Researcher: An arginine stands out at this site on flagellar protein FliL from Gammaproteobacteria, sharing a helix with two aspartates and an isoleucine. The binder is a nanobody, and both chains are numbered sequentially.

The target is: MKIPFILLLALLSTTSVKAADYAYFGFEPSIVTNYVAVKKKMGYVRLTVELMIEDSSNYDVVEHHSPLLRDAIIDIIGQQPEAKVRSINGRHEIQRLCEERVKQLLEQETGKPLIKKLLFTQWLDN

The starting nanobody is: QVQLQESGGGLVQPGGSLRLSCAASGTDEILDMVGWYRQAPGKERELVASILSTGTTNYAESVEGRFTISRDNVKNTLYLQMNSLKPEDTAMYYCRDFQTESWGQGTQVTVSS

Modeller: Every structure and outcome here is a prediction, not an experimental result. That arginine, target R70, starts out paired with binder D32 in CDR1. CDR2 reaches the same helix, while CDR1 and CDR3 meet the target's strands. Each step is compared with the baseline, the best design so far.

Researcher: How does the mutation S53G in CDR2 alter recognition of the target?

Modeller: Predicted recognition worsens sharply. The serine hydrogen-bonds to target D71, and with glycine no reliable binding arrangement emerges. Losing the hydroxyl and loosening the loop may both contribute.

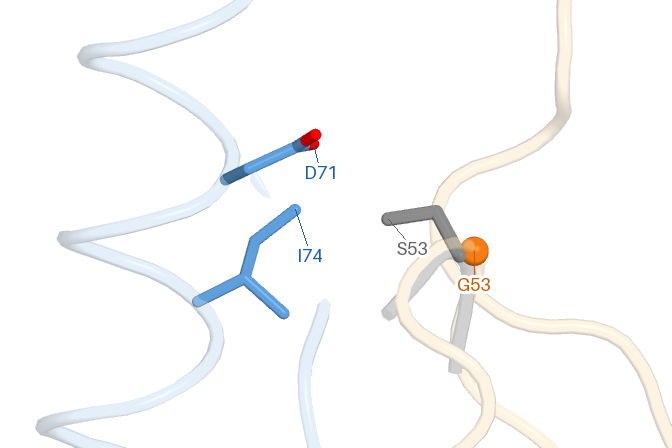
Binder S53G beside target D71 and I74, with the old side chain gray, the new one orange and target residues blue. Dashes in these pictures mark polar contacts in a single prediction; the text counts only contacts that most of the models share.

Researcher: I only have budget for variants that improve binding. Does E29L+L52M qualify?

Modeller: It doesn't; predicted binding falls steeply. Binder E29 in CDR1 only grazes target P29, whereas L52 in CDR2 rests against target T33, N34 and I74. The variant cannot be placed confidently, and neither mutation can be blamed alone.

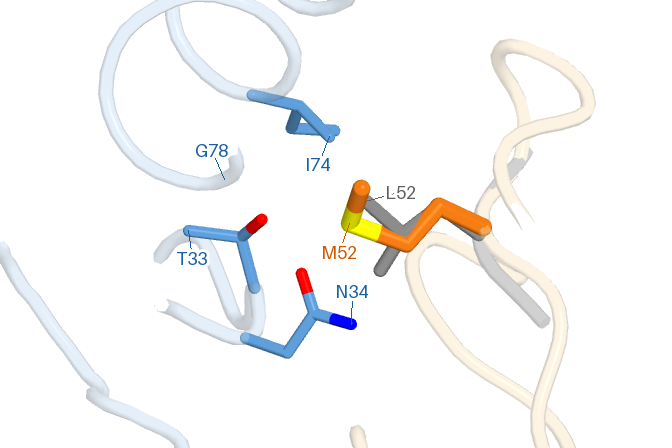
Binder L52M with target T33, N34, I74 and G78.

Researcher: Gain, loss or no change from S53K?

Modeller: A predicted gain, so K53 enters the baseline. The hydrogen bond to target D71 becomes a salt bridge, and the lysine lies against target I74. That apparently outweighs the nearby positive charge of target R70 and lost packing elsewhere, on target V32, K40 and M42.

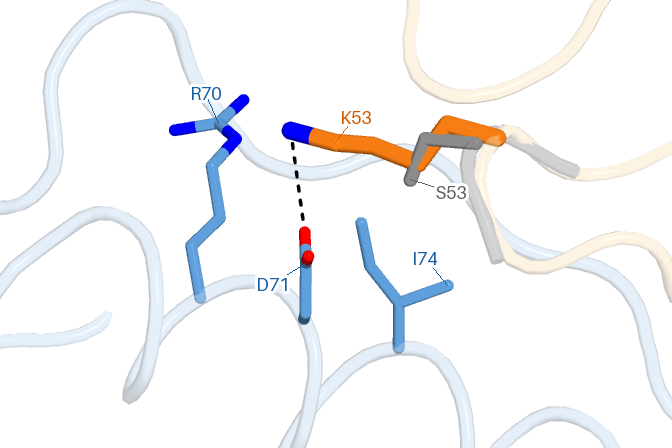
Binder S53K with target R70, D71 and I74.

Researcher: Is the Y59M variant a stronger binder than the baseline, or a weaker one?

Modeller: Neither; it is predicted to bind about equally. Both side chains at this CDR2 position merely brush target M42, which may explain the indifference. Y59 stays.

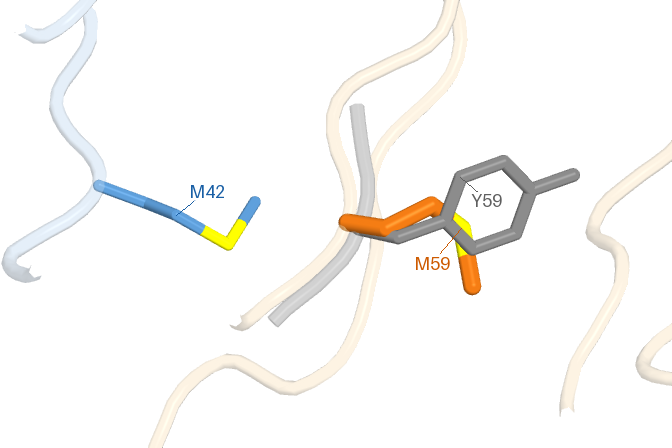
Binder Y59M with target M42.

Researcher: Is binding impaired by N58F?

Modeller: Not at all; predicted binding is enhanced, and F58 is kept. This CDR2 asparagine only skims target N34, Y35 and M42. Phenylalanine settles against N34, while binder L52 loses its packing there. The larger ring plausibly fills space that asparagine leaves open.

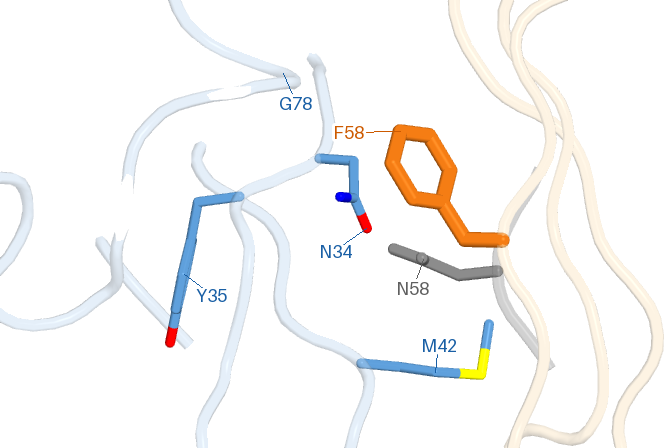
Binder N58F with target N34, Y35, M42 and G78.

Researcher: Does the D32L variant lose affinity?

Modeller: Yes, predicted affinity drops heavily. Besides its salt bridge to target R70, the aspartate hydrogen-bonds to the backbone of target V32 and sits against V32 and I74. Leucine is similar in size, but its side chain can make neither polar interaction, and no convincing complex emerges.

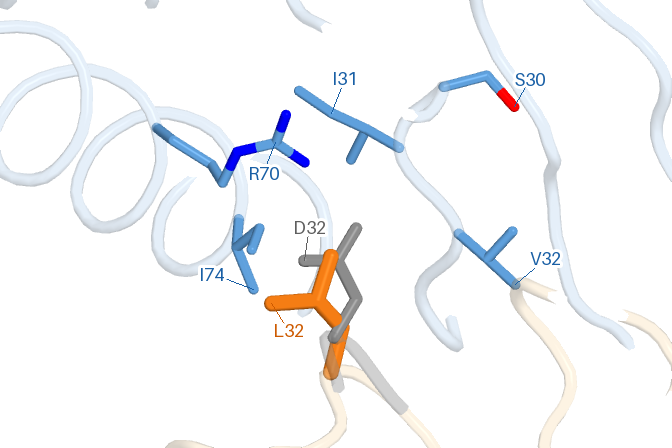
Binder D32L with target S30, I31, V32, R70 and I74.

Researcher: How does L52R alter recognition?

Modeller: Modelled recognition becomes far worse. Leucine's packing against target T33 and I74 gives way to a hydrogen bond with N34, a salt bridge with D75 and contact with G78. Despite further gains around target K40 and M42, binder M33, T56 and F58 lose their respective contacts with target V32, D75 and N34. The long, charged side chain seems to unsettle its neighbours.

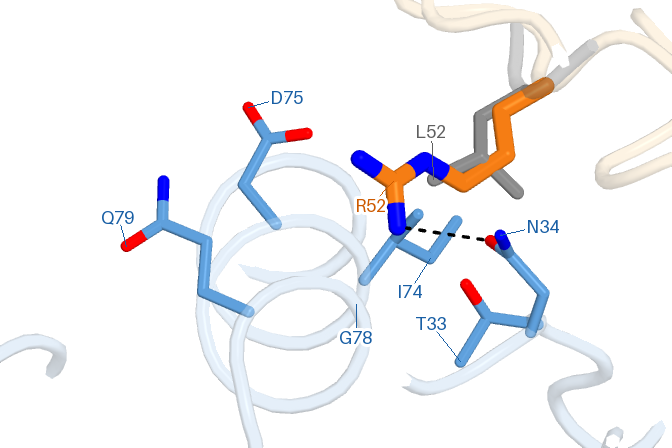
Binder L52R with target T33, N34, I74, D75, G78 and Q79.

Researcher: Does D32Y earn a place in my budget?

Modeller: It doesn't; expected binding goes far down. Tyrosine leans on target P29 and R70, but the salt bridge and backbone hydrogen bond are gone. Binder K53 also loses its pairing with target D71, and L52 leaves target I74. The ring probably shifts the interface, and new contacts elsewhere do not compensate.

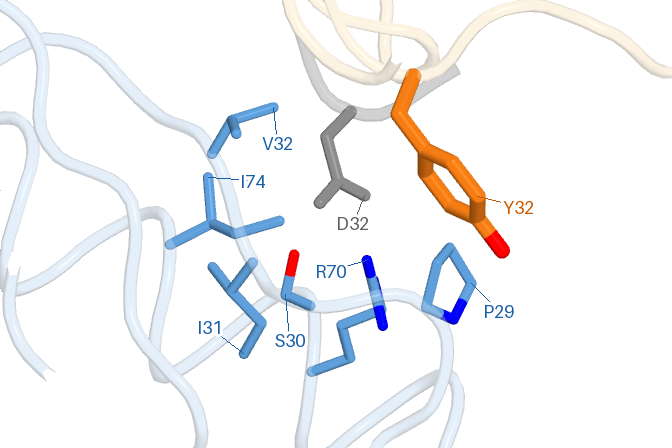
Binder D32Y with target P29, V32, R70 and I74.

Researcher: Gain, loss or no change from M33V in CDR1?

Modeller: A large predicted loss. Methionine stretches across target V32, T33, N34 and Y44, while the valine variant has no dependable placement. A short, branched side chain probably cannot span that strand surface.

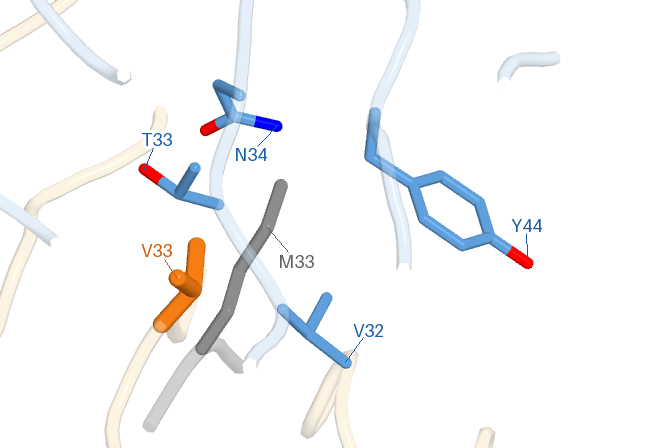
Binder M33V with target V32, T33, N34 and Y44.

Researcher: Does S50P in CDR2 make a stronger binder or a weaker one?

Modeller: A much weaker one, by prediction. Serine scarcely reaches target N34 and M42. Proline packs against M42, and binder L52 and F58 gain contacts too, so the contacts don't explain the result. Proline may strain the nanobody's own backbone.

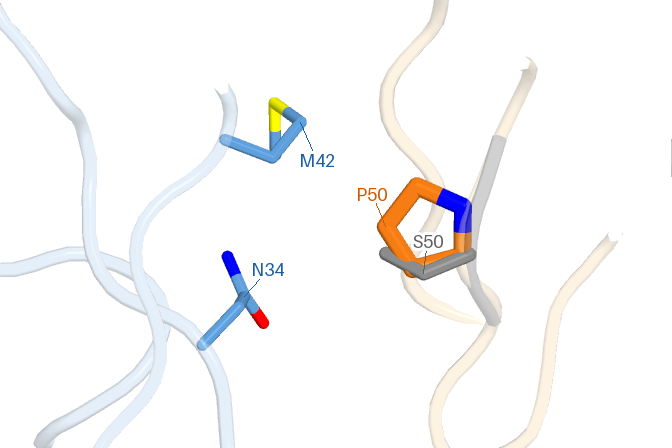
Binder S50P with target N34 and M42.

Researcher: Is binding impaired by K53L?

Modeller: Yes, predicted binding is severely impaired, with no trustworthy arrangement. Leucine removes the like charge near target R70, but also the salt bridge to D71. Taken with serine and glycine, this suggests that the position needs a polar partner for target D71.

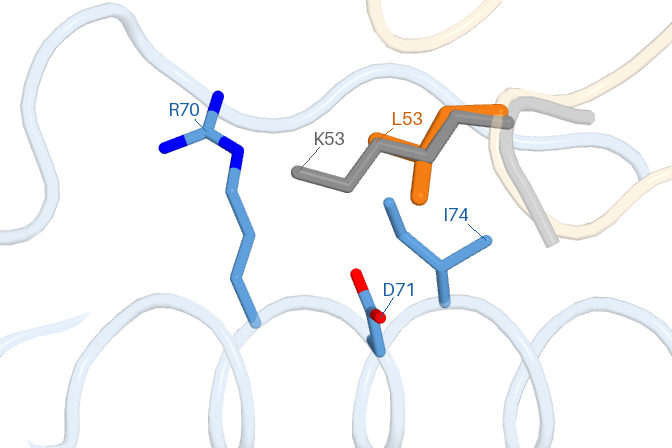
Binder K53L with target R70, D71 and I74.

Researcher: Does the D32N variant lose affinity?

Modeller: Yes, the computed loss is large, and the binder's placement becomes uncertain. Asparagine keeps aspartate's shape and could in principle still hydrogen-bond to the backbone of target V32. That points to the negative charge facing target R70 as the missing feature.

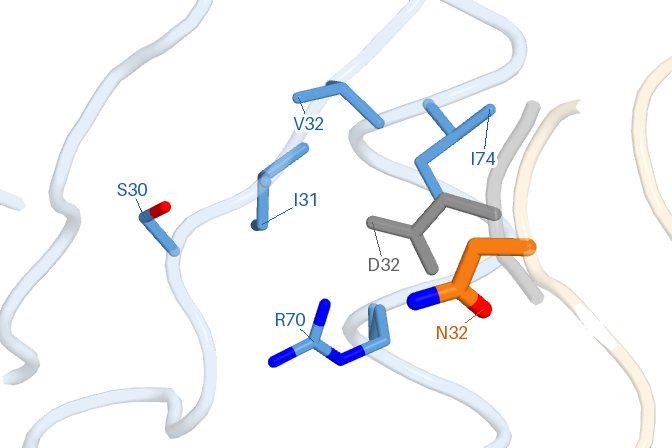
Binder D32N with target S30, I31, V32, R70 and I74.

Researcher: How does T56I+F58A in CDR2 alter recognition?

Modeller: Predicted recognition worsens. Threonine's hydrogen bond to target D75 is replaced by isoleucine packing against D75 and Q79. Alanine hardly reaches target N34, although binder L52 regains contact there. Either the lost hydroxyl or the lost ring could be responsible.

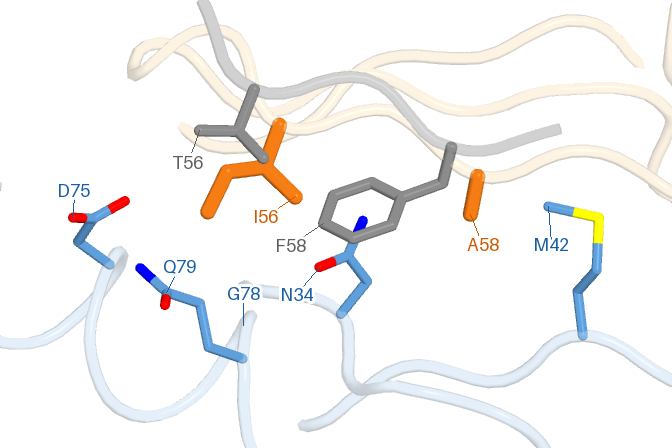
Binder T56I+F58A with target N34, M42, D75, G78 and Q79.

Researcher: Does L52G+F58M qualify for my budget?

Modeller: It doesn't; predicted binding plunges. In the baseline, L52 covers target T33 and I74, and F58 meets target N34. The variant yields no reliable complex. Stripping away that packing is a plausible cause, but this step cannot separate the mutations.

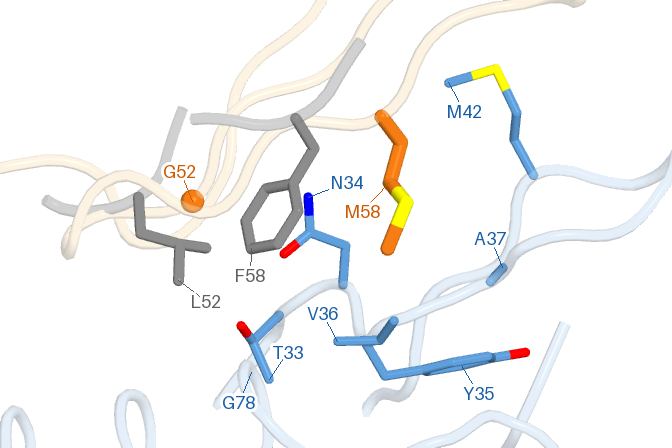
Binder L52G+F58M with target T33, N34, Y35, V36 and M42.

Researcher: Gain, loss or no change from L52V+F98Y?

Modeller: A predicted gain, and both join the baseline. Valine contacts target N34 instead of T33 and I74. In CDR3, tyrosine trades target V32 for M42, keeping the contact with Y44 and the backbone hydrogen bond to R46.

Other binder residues adjust. M33 exchanges target N34 for M42, T54 reaches target I74, and T56 gives up its hydrogen bond to target D75 and meets N34, which F58 leaves. The modest size changes may allow a closer overall fit, though neither earns the credit alone.

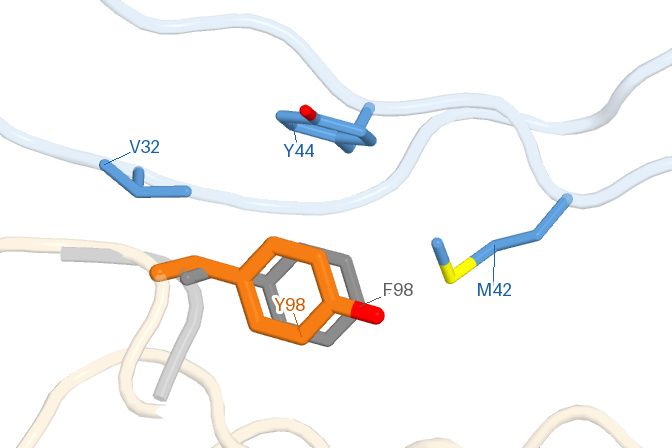
Binder F98Y with target V32, M42 and Y44.

Researcher: Is the D32S variant stronger or weaker than this baseline?

Modeller: Far weaker, by prediction, so D32 stays. Serine preserves the hydrogen bond to the backbone of target V32, but loses the R70 salt bridge and the packing against V32 and I74. The hydrogen bond alone appears insufficient.

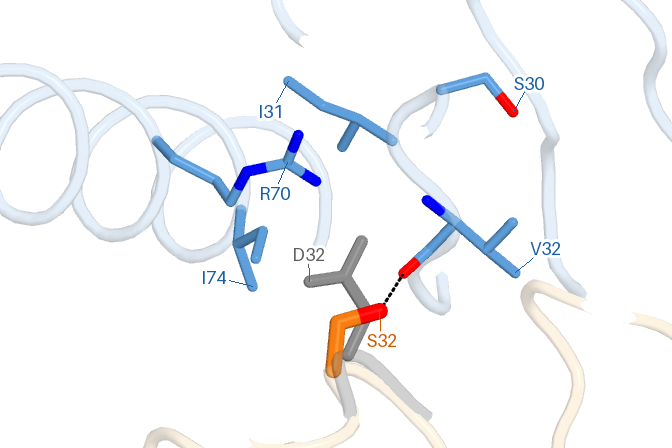
Binder D32S with target S30, I31, V32, R70 and I74.

Researcher: Which design comes out best overall?

Modeller: The one carrying L52V+S53K+N58F+F98Y, which is predicted to be far better than the start and has a confidently modelled interface.

Its sequence is: QVQLQESGGGLVQPGGSLRLSCAASGTDEILDMVGWYRQAPGKERELVASIVKTGTTFYAESVEGRFTISRDNVKNTLYLQMNSLKPEDTAMYYCRDYQTESWGQGTQVTVSS

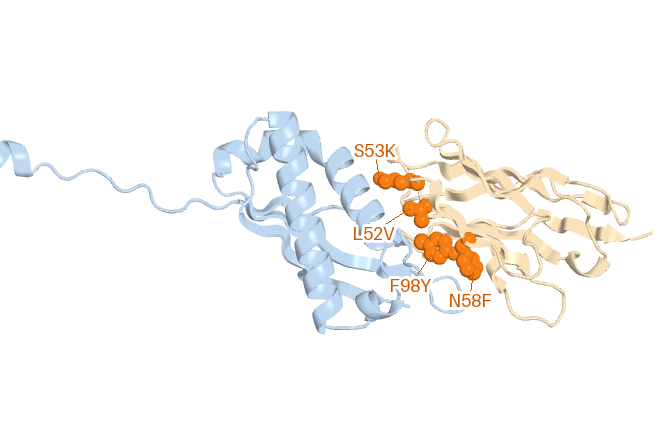
The whole final complex, with the target pale blue, the binder pale orange and side chains that differ from the start as orange spheres.

Researcher: What does this target want from a binder?

Modeller: At the helix, the predictions favor complementary charges: binder D32 facing target R70, and K53 facing target D71. Across the strands, they favor methionine's reach at binder position 33. They also favor a ring at 58, which ends up against target K40, K41 and M42, and compact, hydrophobic V52 together with aromatic Y98. Binder T54 hydrogen-bonds to target D75, and E61 and E101 pair with target K40 and R46, though no step tests those positions.

The predictions argue against neutral replacements at binder position 32, glycine or leucine at 53, valine at 33, arginine at 52 and proline at 50. They favor refining the packing while keeping the charge pairs at the helix intact.